# Mutating a minibinder against a Ni,Fe-hydrogenase maturation factor

The target is a Ni,Fe-hydrogenase maturation factor from Frankiaceae.

Target sequence: MCDPLPDSPHRTRLTVIGIGNPYRHDDAVGLAVARQLCCTLPAGVDVLEGAGEPTGLFAAWEGADAVWIIDAAHSAAPPGTVHRIPANERTLPADLVGPSTHALGLADTIEISRTLGWLPRHLVIYAICGHTFSAGLGLDPEVAAAARNVAAAIRAETAIYAAREPDDAAREPTISADRRQPR

Starting binder: PPFPMTRSEFLEALRAAEGNEEAMKEVFDEKRRDIREVKEYARSQGFSDEEMRELLQELFGDPQ

A model of the two together, with the target as the first chain:
Amino acid sequence: MCDPLPDSPHRTRLTVIGIGNPYRHDDAVGLAVARQLCCTLPAGVDVLEGAGEPTGLFAAWEGADAVWIIDAAHSAAPPGTVHRIPANERTLPADLVGPSTHALGLADTIEISRTLGWLPRHLVIYAICGHTFSAGLGLDPEVAAAARNVAAAIRAETAIYAAREPDDAAREPTISADRRQPR
Amino acid sequence: PPFPMTRSEFLEALRAAEGNEEAMKEVFDEKRRDIREVKEYARSQGFSDEEMRELLQELFGDPQ
Repeated sequence: MCDPLPDSPHRTRLTVIGIGNPYRHDDAVGLAVARQLCCTLPAGVDVLEGAGEPTGLFAAWEGADAVWIIDAAHSAAPPGTVHRIPANERTLPADLVGPSTHALGLADTIEISRTLGWLPRHLVIYAICGHTFSAGLGLDPEVAAAARNVAAAIRAETAIYAAREPDDAAREPTISADRRQPR
Repeated sequence: PPFPMTRSEFLEALRAAEGNEEAMKEVFDEKRRDIREVKEYARSQGFSDEEMRELLQELFGDPQ
């Protein structure tokens, strides 16, 4: 199917950010989700990859109305366990922040931004528990399956969000223009 | 400094610290210190949670 043109009357800006290290097995899971979504989402949805550096995160979500971030979690939960965190409302659980340096940068950036009101209006974190983080390529089967499920979830959530009017536009009901300028 | 860095000033400090882990950590540590000081002041003055949130956003936001 050719990419459809955006036909929404509003220009809601959506961003999906896959975070990971492509050379550390399951630490690539956020990148895998982003790659599954690339070119399958409507125009107006940016799909980005990154290492989770603070400057990159701020640049990626600047001006976005809604953001989804996918990253590996280094918790004791079974591989492929998925945590969906509505980060505007909740702090990131401490047991999901592993010894990985990029996970610490993400958590600090999110917490400071939530405190200061700098988060995007809608921010969801998908943390996918990995098993293998050694050097090498490929996801464990349970992690790969979770990546497919998270990609499907994000596809559905972005479609729902893209159908919404921007809050400012929706909260300013205007007397119908057809009464003032009939055709 | 007498006022905490605004959002734009903080982002500029992060860009200047890019690639230097110790400098990046210091930028975040200074921001956390500034936030802590404002929160302690607001609590001492009996601010509600909503009033504290508004104060933080005003002090750390870009001027309008």

All structures and outcomes here are computed, not measured in an experiment.

1. The likely effect of the binder mutations p.Arg7Lys, p.Lys25Arg, p.Lys31Leu and p.Arg53His is stronger predicted binding. Where Lys31 met only target Ile112, Leu31 also reaches target Leu116 and Trp118. Leucine suits this hydrophobic patch, which may outweigh position 7 losing its salt bridge to target Glu62, though no mutation is tested alone. Binder Arg25 and His53 only graze the target. All four are kept.

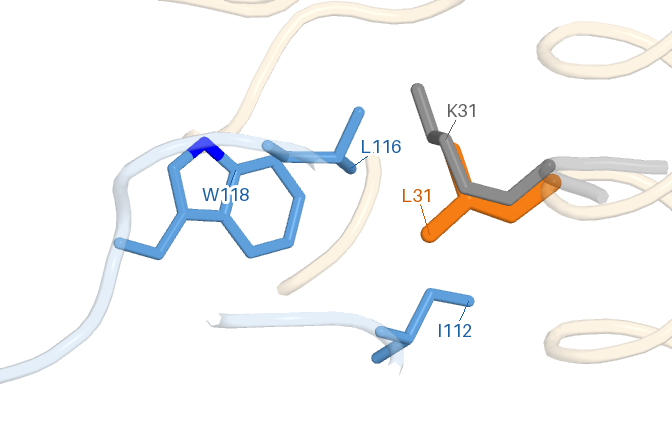
Binder p.Lys31Leu is shown with the old side chain gray, the new one orange, and target Ile112, Leu116 and Trp118 blue. Each close-up shows one of several predicted models, with close polar atoms joined by dashes; some don't hold up in repeat predictions, and the text doesn't count them.

2. Evaluated with p.Glu18Ser, p.Glu40Arg and p.Phe47Met, the binder is predicted to bind more strongly than the best design so far. The smaller loop residue 18 eases off target Thr55, while binder Leu14 and Gly19 gain backbone hydrogen bonds to target Thr55 and Glu53, respectively. Removing a negative charge near Glu53 may let the loop settle closer. Positions 40 and 47 make no lasting contact. All three carry forward.

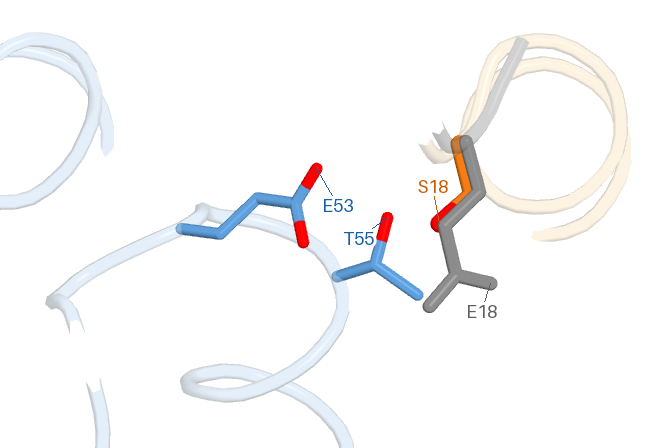
Binder p.Glu18Ser appears with target Glu53 and Thr55.

3. Here is the call for p.Gln57Val and p.Glu58Arg: predicted binding is up. Binder Gln57 rested against target Leu116 and Gly117, which Val57 merely brushes, and position 58 stays off the interface. The contacts do not explain the gain. Both mutations are kept.

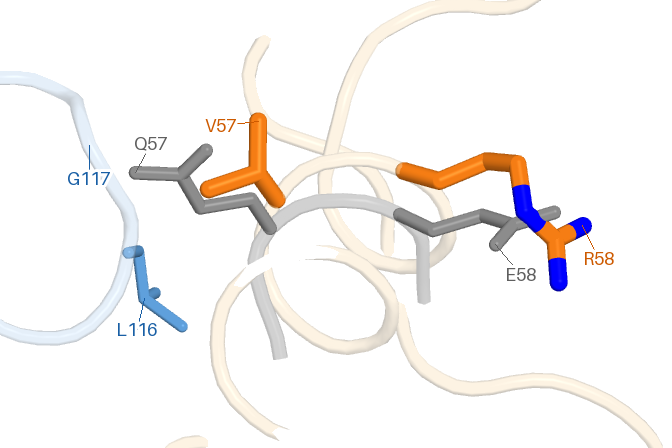
Binder p.Gln57Val and p.Glu58Arg appear with target Leu116 and Gly117.

4. With p.Ser18Thr, p.Leu31Phe, p.Ile35Val and p.Phe60Leu, the modelled association seems to deteriorate sharply. In the best design so far, Ser18 hydrogen-bonds to target Glu53, and Leu31, Ile35 and Phe60 gather around target Leu116. Reshaping three neighbors may spoil that fit, but the mutant cannot be placed reliably, so its contacts are unknown. It is dropped.

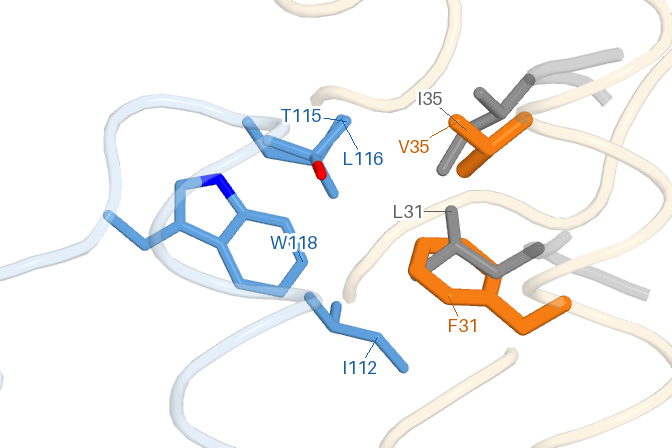
Binder p.Leu31Phe and p.Ile35Val appear with target Ile112, Thr115, Leu116 and Trp118.

5. The expected effect of p.Leu11Phe and p.Glu21Met is that binding gets weaker. Binder Phe11 keeps target Phe58 and adds Trp118, while Met21 lies against target His102 and Ala103, where glutamate hardly reached. The added contacts leave the loss unexplained: more contact need not mean a better fit. Neither mutation is kept.

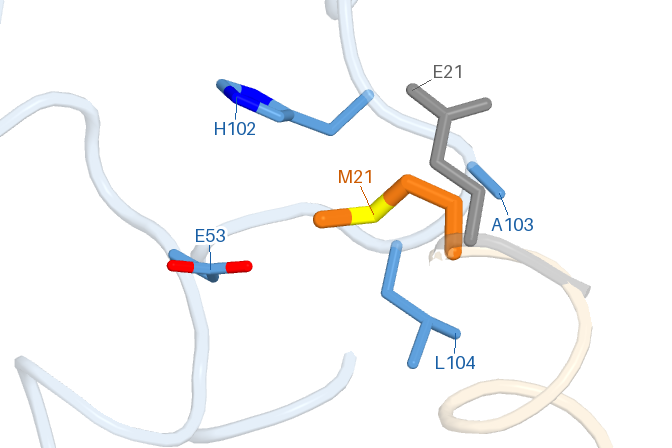
Binder p.Glu21Met appears with target His102 and Ala103.

6. Evaluated with p.Ser18Asn, p.Arg25Trp, p.Phe28Tyr and p.Phe60Met, the binder is predicted to bind more weakly than the best design so far. Asn18 loses the hydrogen bond to target Glu53. Tyr28 gains one to target Thr109 but gives up target Leu104 and Asp108. These losses may outweigh Trp25's closer packing against target Ala103 and Leu104. The mutant is set aside.

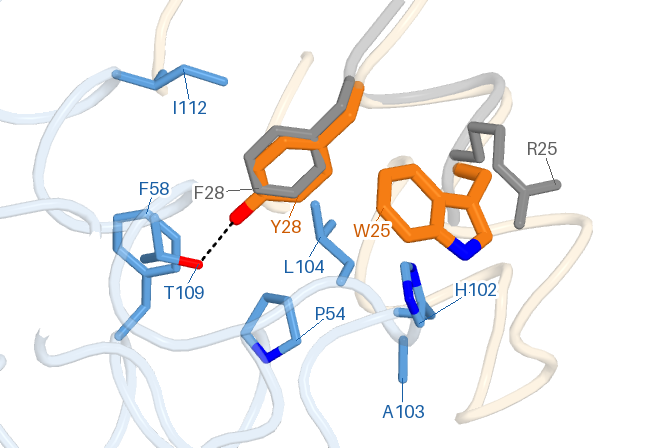
Binder p.Phe28Tyr and p.Arg25Trp appear with target Pro54, Ala103, Leu104 and Thr109.

7. The call for p.Met24Ile, p.Arg25Leu, p.Ile35Trp and p.Leu56Phe is that predicted binding is far down. Binder Ile35, in helix 2, normally nestles against target Ile112, Thr115 and Leu116, where tryptophan may be too bulky. No dependable complex emerges to check this, and all four are discarded.

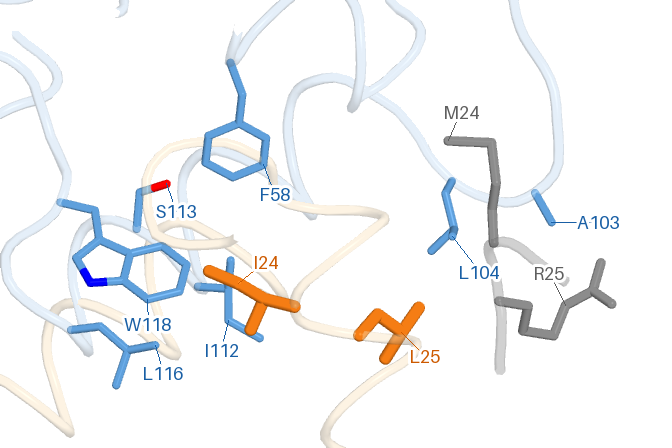
Binder p.Met24Ile and p.Arg25Leu are overlaid on the earlier design's pose, with target Phe58, Ala103 and Leu104.

8. With p.Asn20Ser and p.Asp49Glu, the modelled association seems to hold. Neither binder position, one in a loop and one in helix 3, steadily touches the target before or after, which fits a neutral result. The best design so far stands.

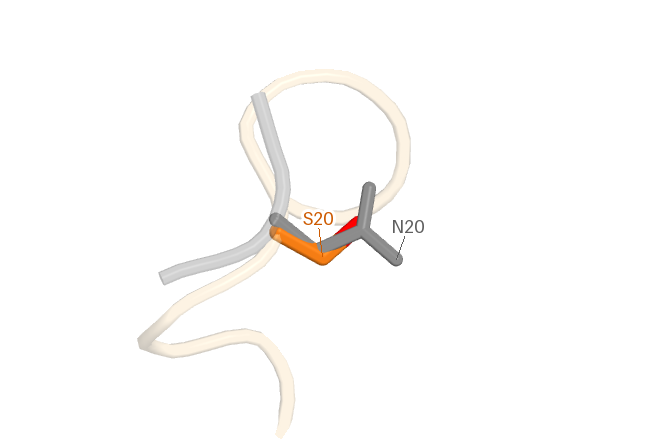
Binder p.Asn20Ser appears with no target residue near enough to draw.

9. The likely effect of p.Lys7Phe and p.Arg32Ser is much weaker predicted binding. Binder Lys7 lay against target Trp118, and Arg32 formed a salt bridge with target Asp108. Short, neutral serine cannot replace that charge pair, but the mutant's placement is uncertain and either change could be responsible. Both are dropped.

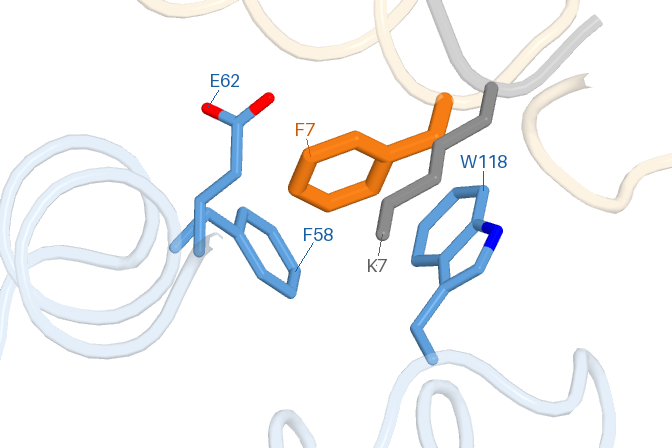
Binder p.Lys7Phe appears with target Phe58, Glu62 and Trp118.

10. Evaluated with p.Glu21Asp, p.Met24Ile and p.Leu56Phe, the binder is predicted to bind far more weakly than the best design so far. Met24 pressed against target Glu53 and Pro54, which the shorter, branched Ile24 only skims. Lost reach may matter, as may the bulk of Phe56, which now meets target Thr115 as well as Leu116. Binder Asp21 stays peripheral. None is kept.

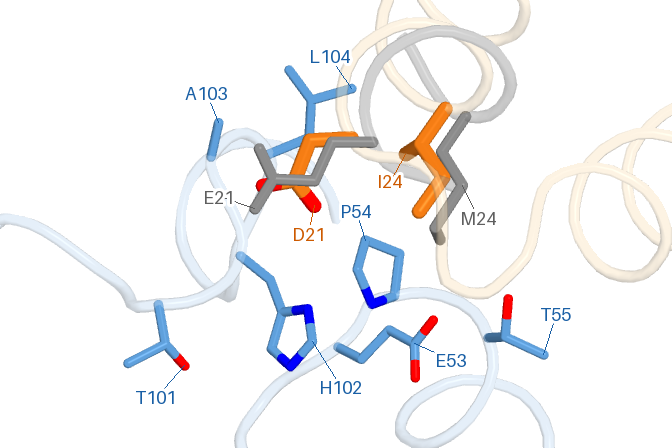
Binder p.Met24Ile and p.Glu21Asp appear with target Glu53, Pro54, Thr101 and Ala103.

11. Here is the call for p.Arg32Lys and p.Val57Tyr: predicted binding is down. Lys32 preserves the salt bridge to target Asp108, although binder Phe28 loses contact with that aspartate. Tyr57 leans on target Gly117. Arginine's broad, flat tip may offer more than charge alone, or the tyrosine may fit poorly. Neither carries forward.

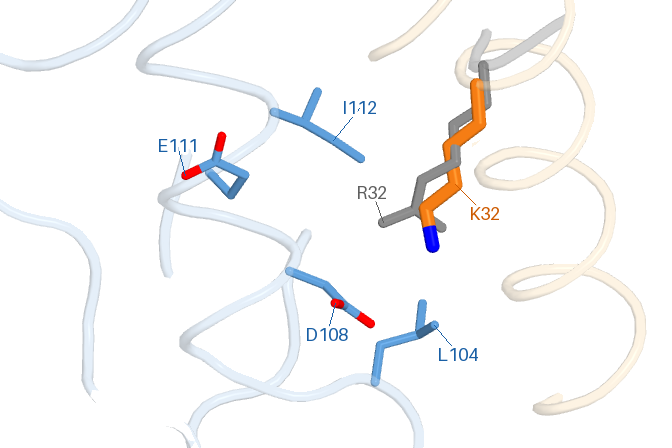
Binder p.Arg32Lys appears with target Asp108 and Ile112.

12. With p.Leu11Lys, p.Arg25Gly and p.Phe60Met, the computed association seems to deteriorate greatly. Binder position 11 trades hydrophobic contact with target Phe58 for a salt bridge to target Glu62, possibly a poor exchange. Gly25 may also loosen helix 2, since glycine disfavors helices. Met60 still meets target Leu116. The mutant is discarded.

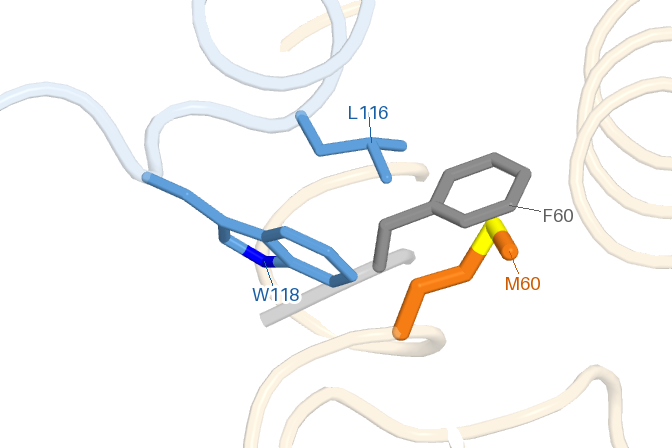
Binder p.Phe60Met appears with target Leu116 and Trp118.

13. The expected effect of p.Lys7Phe, p.Met24Tyr, p.Leu56Thr and p.Phe60Val is that binding gets much weaker. Binder Leu56 and Phe60 both covered target Leu116, and smaller replacements may leave it exposed. A rigid ring may also substitute poorly for flexible Met24. Without a trustworthy complex, both ideas remain guesses. All four are dropped.

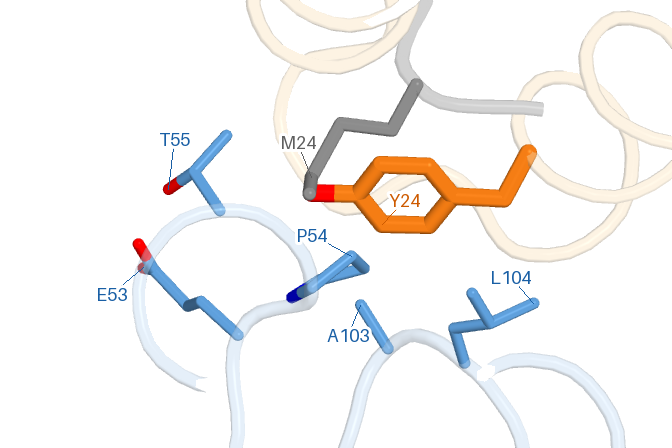
Binder p.Met24Tyr appears with target Glu53, Pro54 and Thr55.

14. Evaluated with p.Arg25Lys, p.Phe28Ile, p.Leu56Phe and p.Val57Leu, the binder is predicted to bind far more weakly than the best design so far. Ile28 keeps target Pro54 and Leu104 but loses Asp108 and Ile112. Binder Leu31 and Ile35 also let go of target Ile112 and Thr115, respectively. The broad Phe28 ring may help seat helix 2, though the larger Phe56 could also disturb it. None is retained.

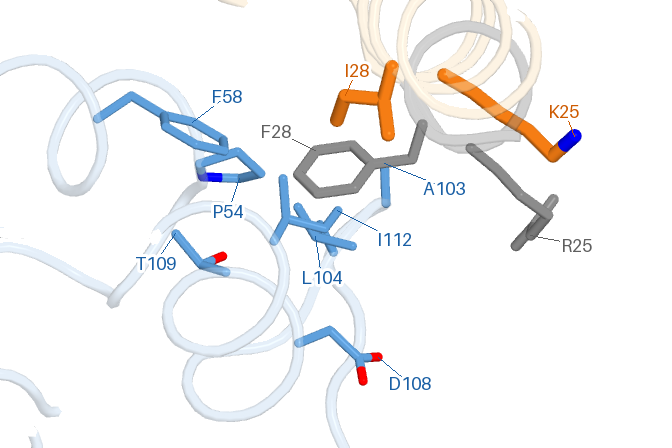
Binder p.Phe28Ile and p.Arg25Lys appear with target Pro54, Leu104, Asp108 and Ile112.

15. The call for p.Leu11Phe, p.Leu14Lys and p.Phe28Leu is that predicted binding is steeply down. Binder Leu14 sat against target Pro54, Thr55 and Phe58, a largely nonpolar site where burying lysine's charge would probably be costly. The mutant has no reliable placement, and the other two changes may contribute. It is set aside.

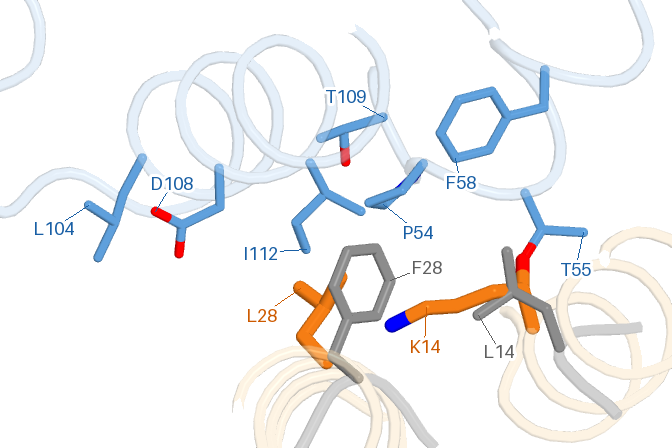
Binder p.Phe28Leu and p.Leu14Lys appear with target Pro54, Thr55, Phe58 and Ile112.

16. With p.Phe10Leu, p.Glu21Asn, p.Arg32Tyr and p.Val57Trp, the modelled association seems to deteriorate severely. Tyr32 replaces the salt bridge to target Asp108 with a hydrogen bond. Leu10 still touches target Phe58 and Trp118, but binder Leu31 loses target Leu116 and Trp118. Both charge pairing and hydrophobic packing appear to suffer, and the mutant is dropped.

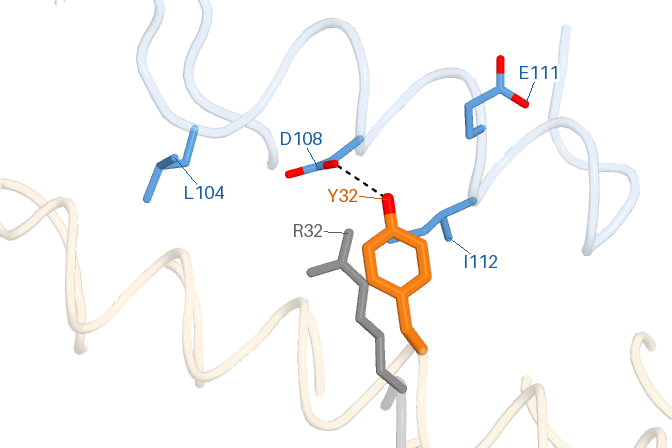
Binder p.Arg32Tyr appears with target Asp108 and Ile112.

17. The likely effect of p.Phe10Met and p.Arg15Tyr is much weaker predicted binding. Met10 retains target Phe58 and Trp118, and position 15 still just grazes target Thr55. However, the binder shifts, and its Phe28 loses target Leu104. An aromatic ring at position 10 may help register helix 1 against the target's two rings, though that change is not isolated. Neither mutation is kept.

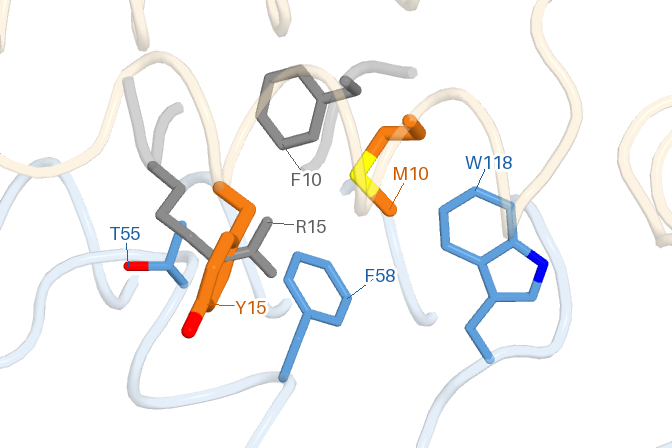
Binder p.Phe10Met and p.Arg15Tyr appear with target Thr55, Phe58 and Trp118.

The best design overall is mutant 3, which combines the mutations of the first three mutants. It is predicted to bind far better than the start, with a confidently modelled interface.

Final binder: PPFPMTKSEFLEALRAASGNEEAMREVFDELRRDIREVKRYARSQGMSDEEMHELLVRLFGDPQ

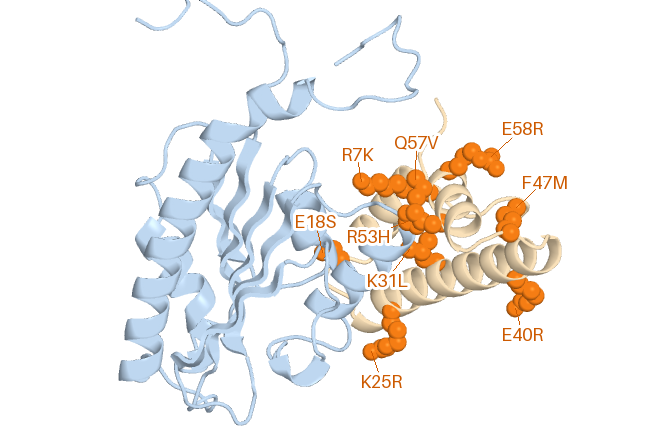
The final complex shows the target in pale blue, the binder in pale orange, and side chains that differ from the start as orange spheres.

For this target, the predictions favor a hydrophobic face with polar contacts at its edges. On binder helix 1, Phe10, Leu11 and Leu14 cover target Phe58, while Lys7 and Phe10 meet target Trp118. On helix 2, flexible Met24 and aromatic Phe28 meet target Pro54, and aliphatic Leu31 and Ile35 cover target Ile112 and Leu116. Binder Leu56 and Phe60 complete the packing around that leucine. The favored polar partners are a small Ser18 for target Glu53 and a positive Arg32 for target Asp108.

The predictions disfavor mutants that put charge at binder position 11 or 14, replace phenylalanine at 10, 28 or 60, resize 35 or 56, or give up Met24 or Arg32. Because every mutant carries several mutations, these preferences are inferred from combinations.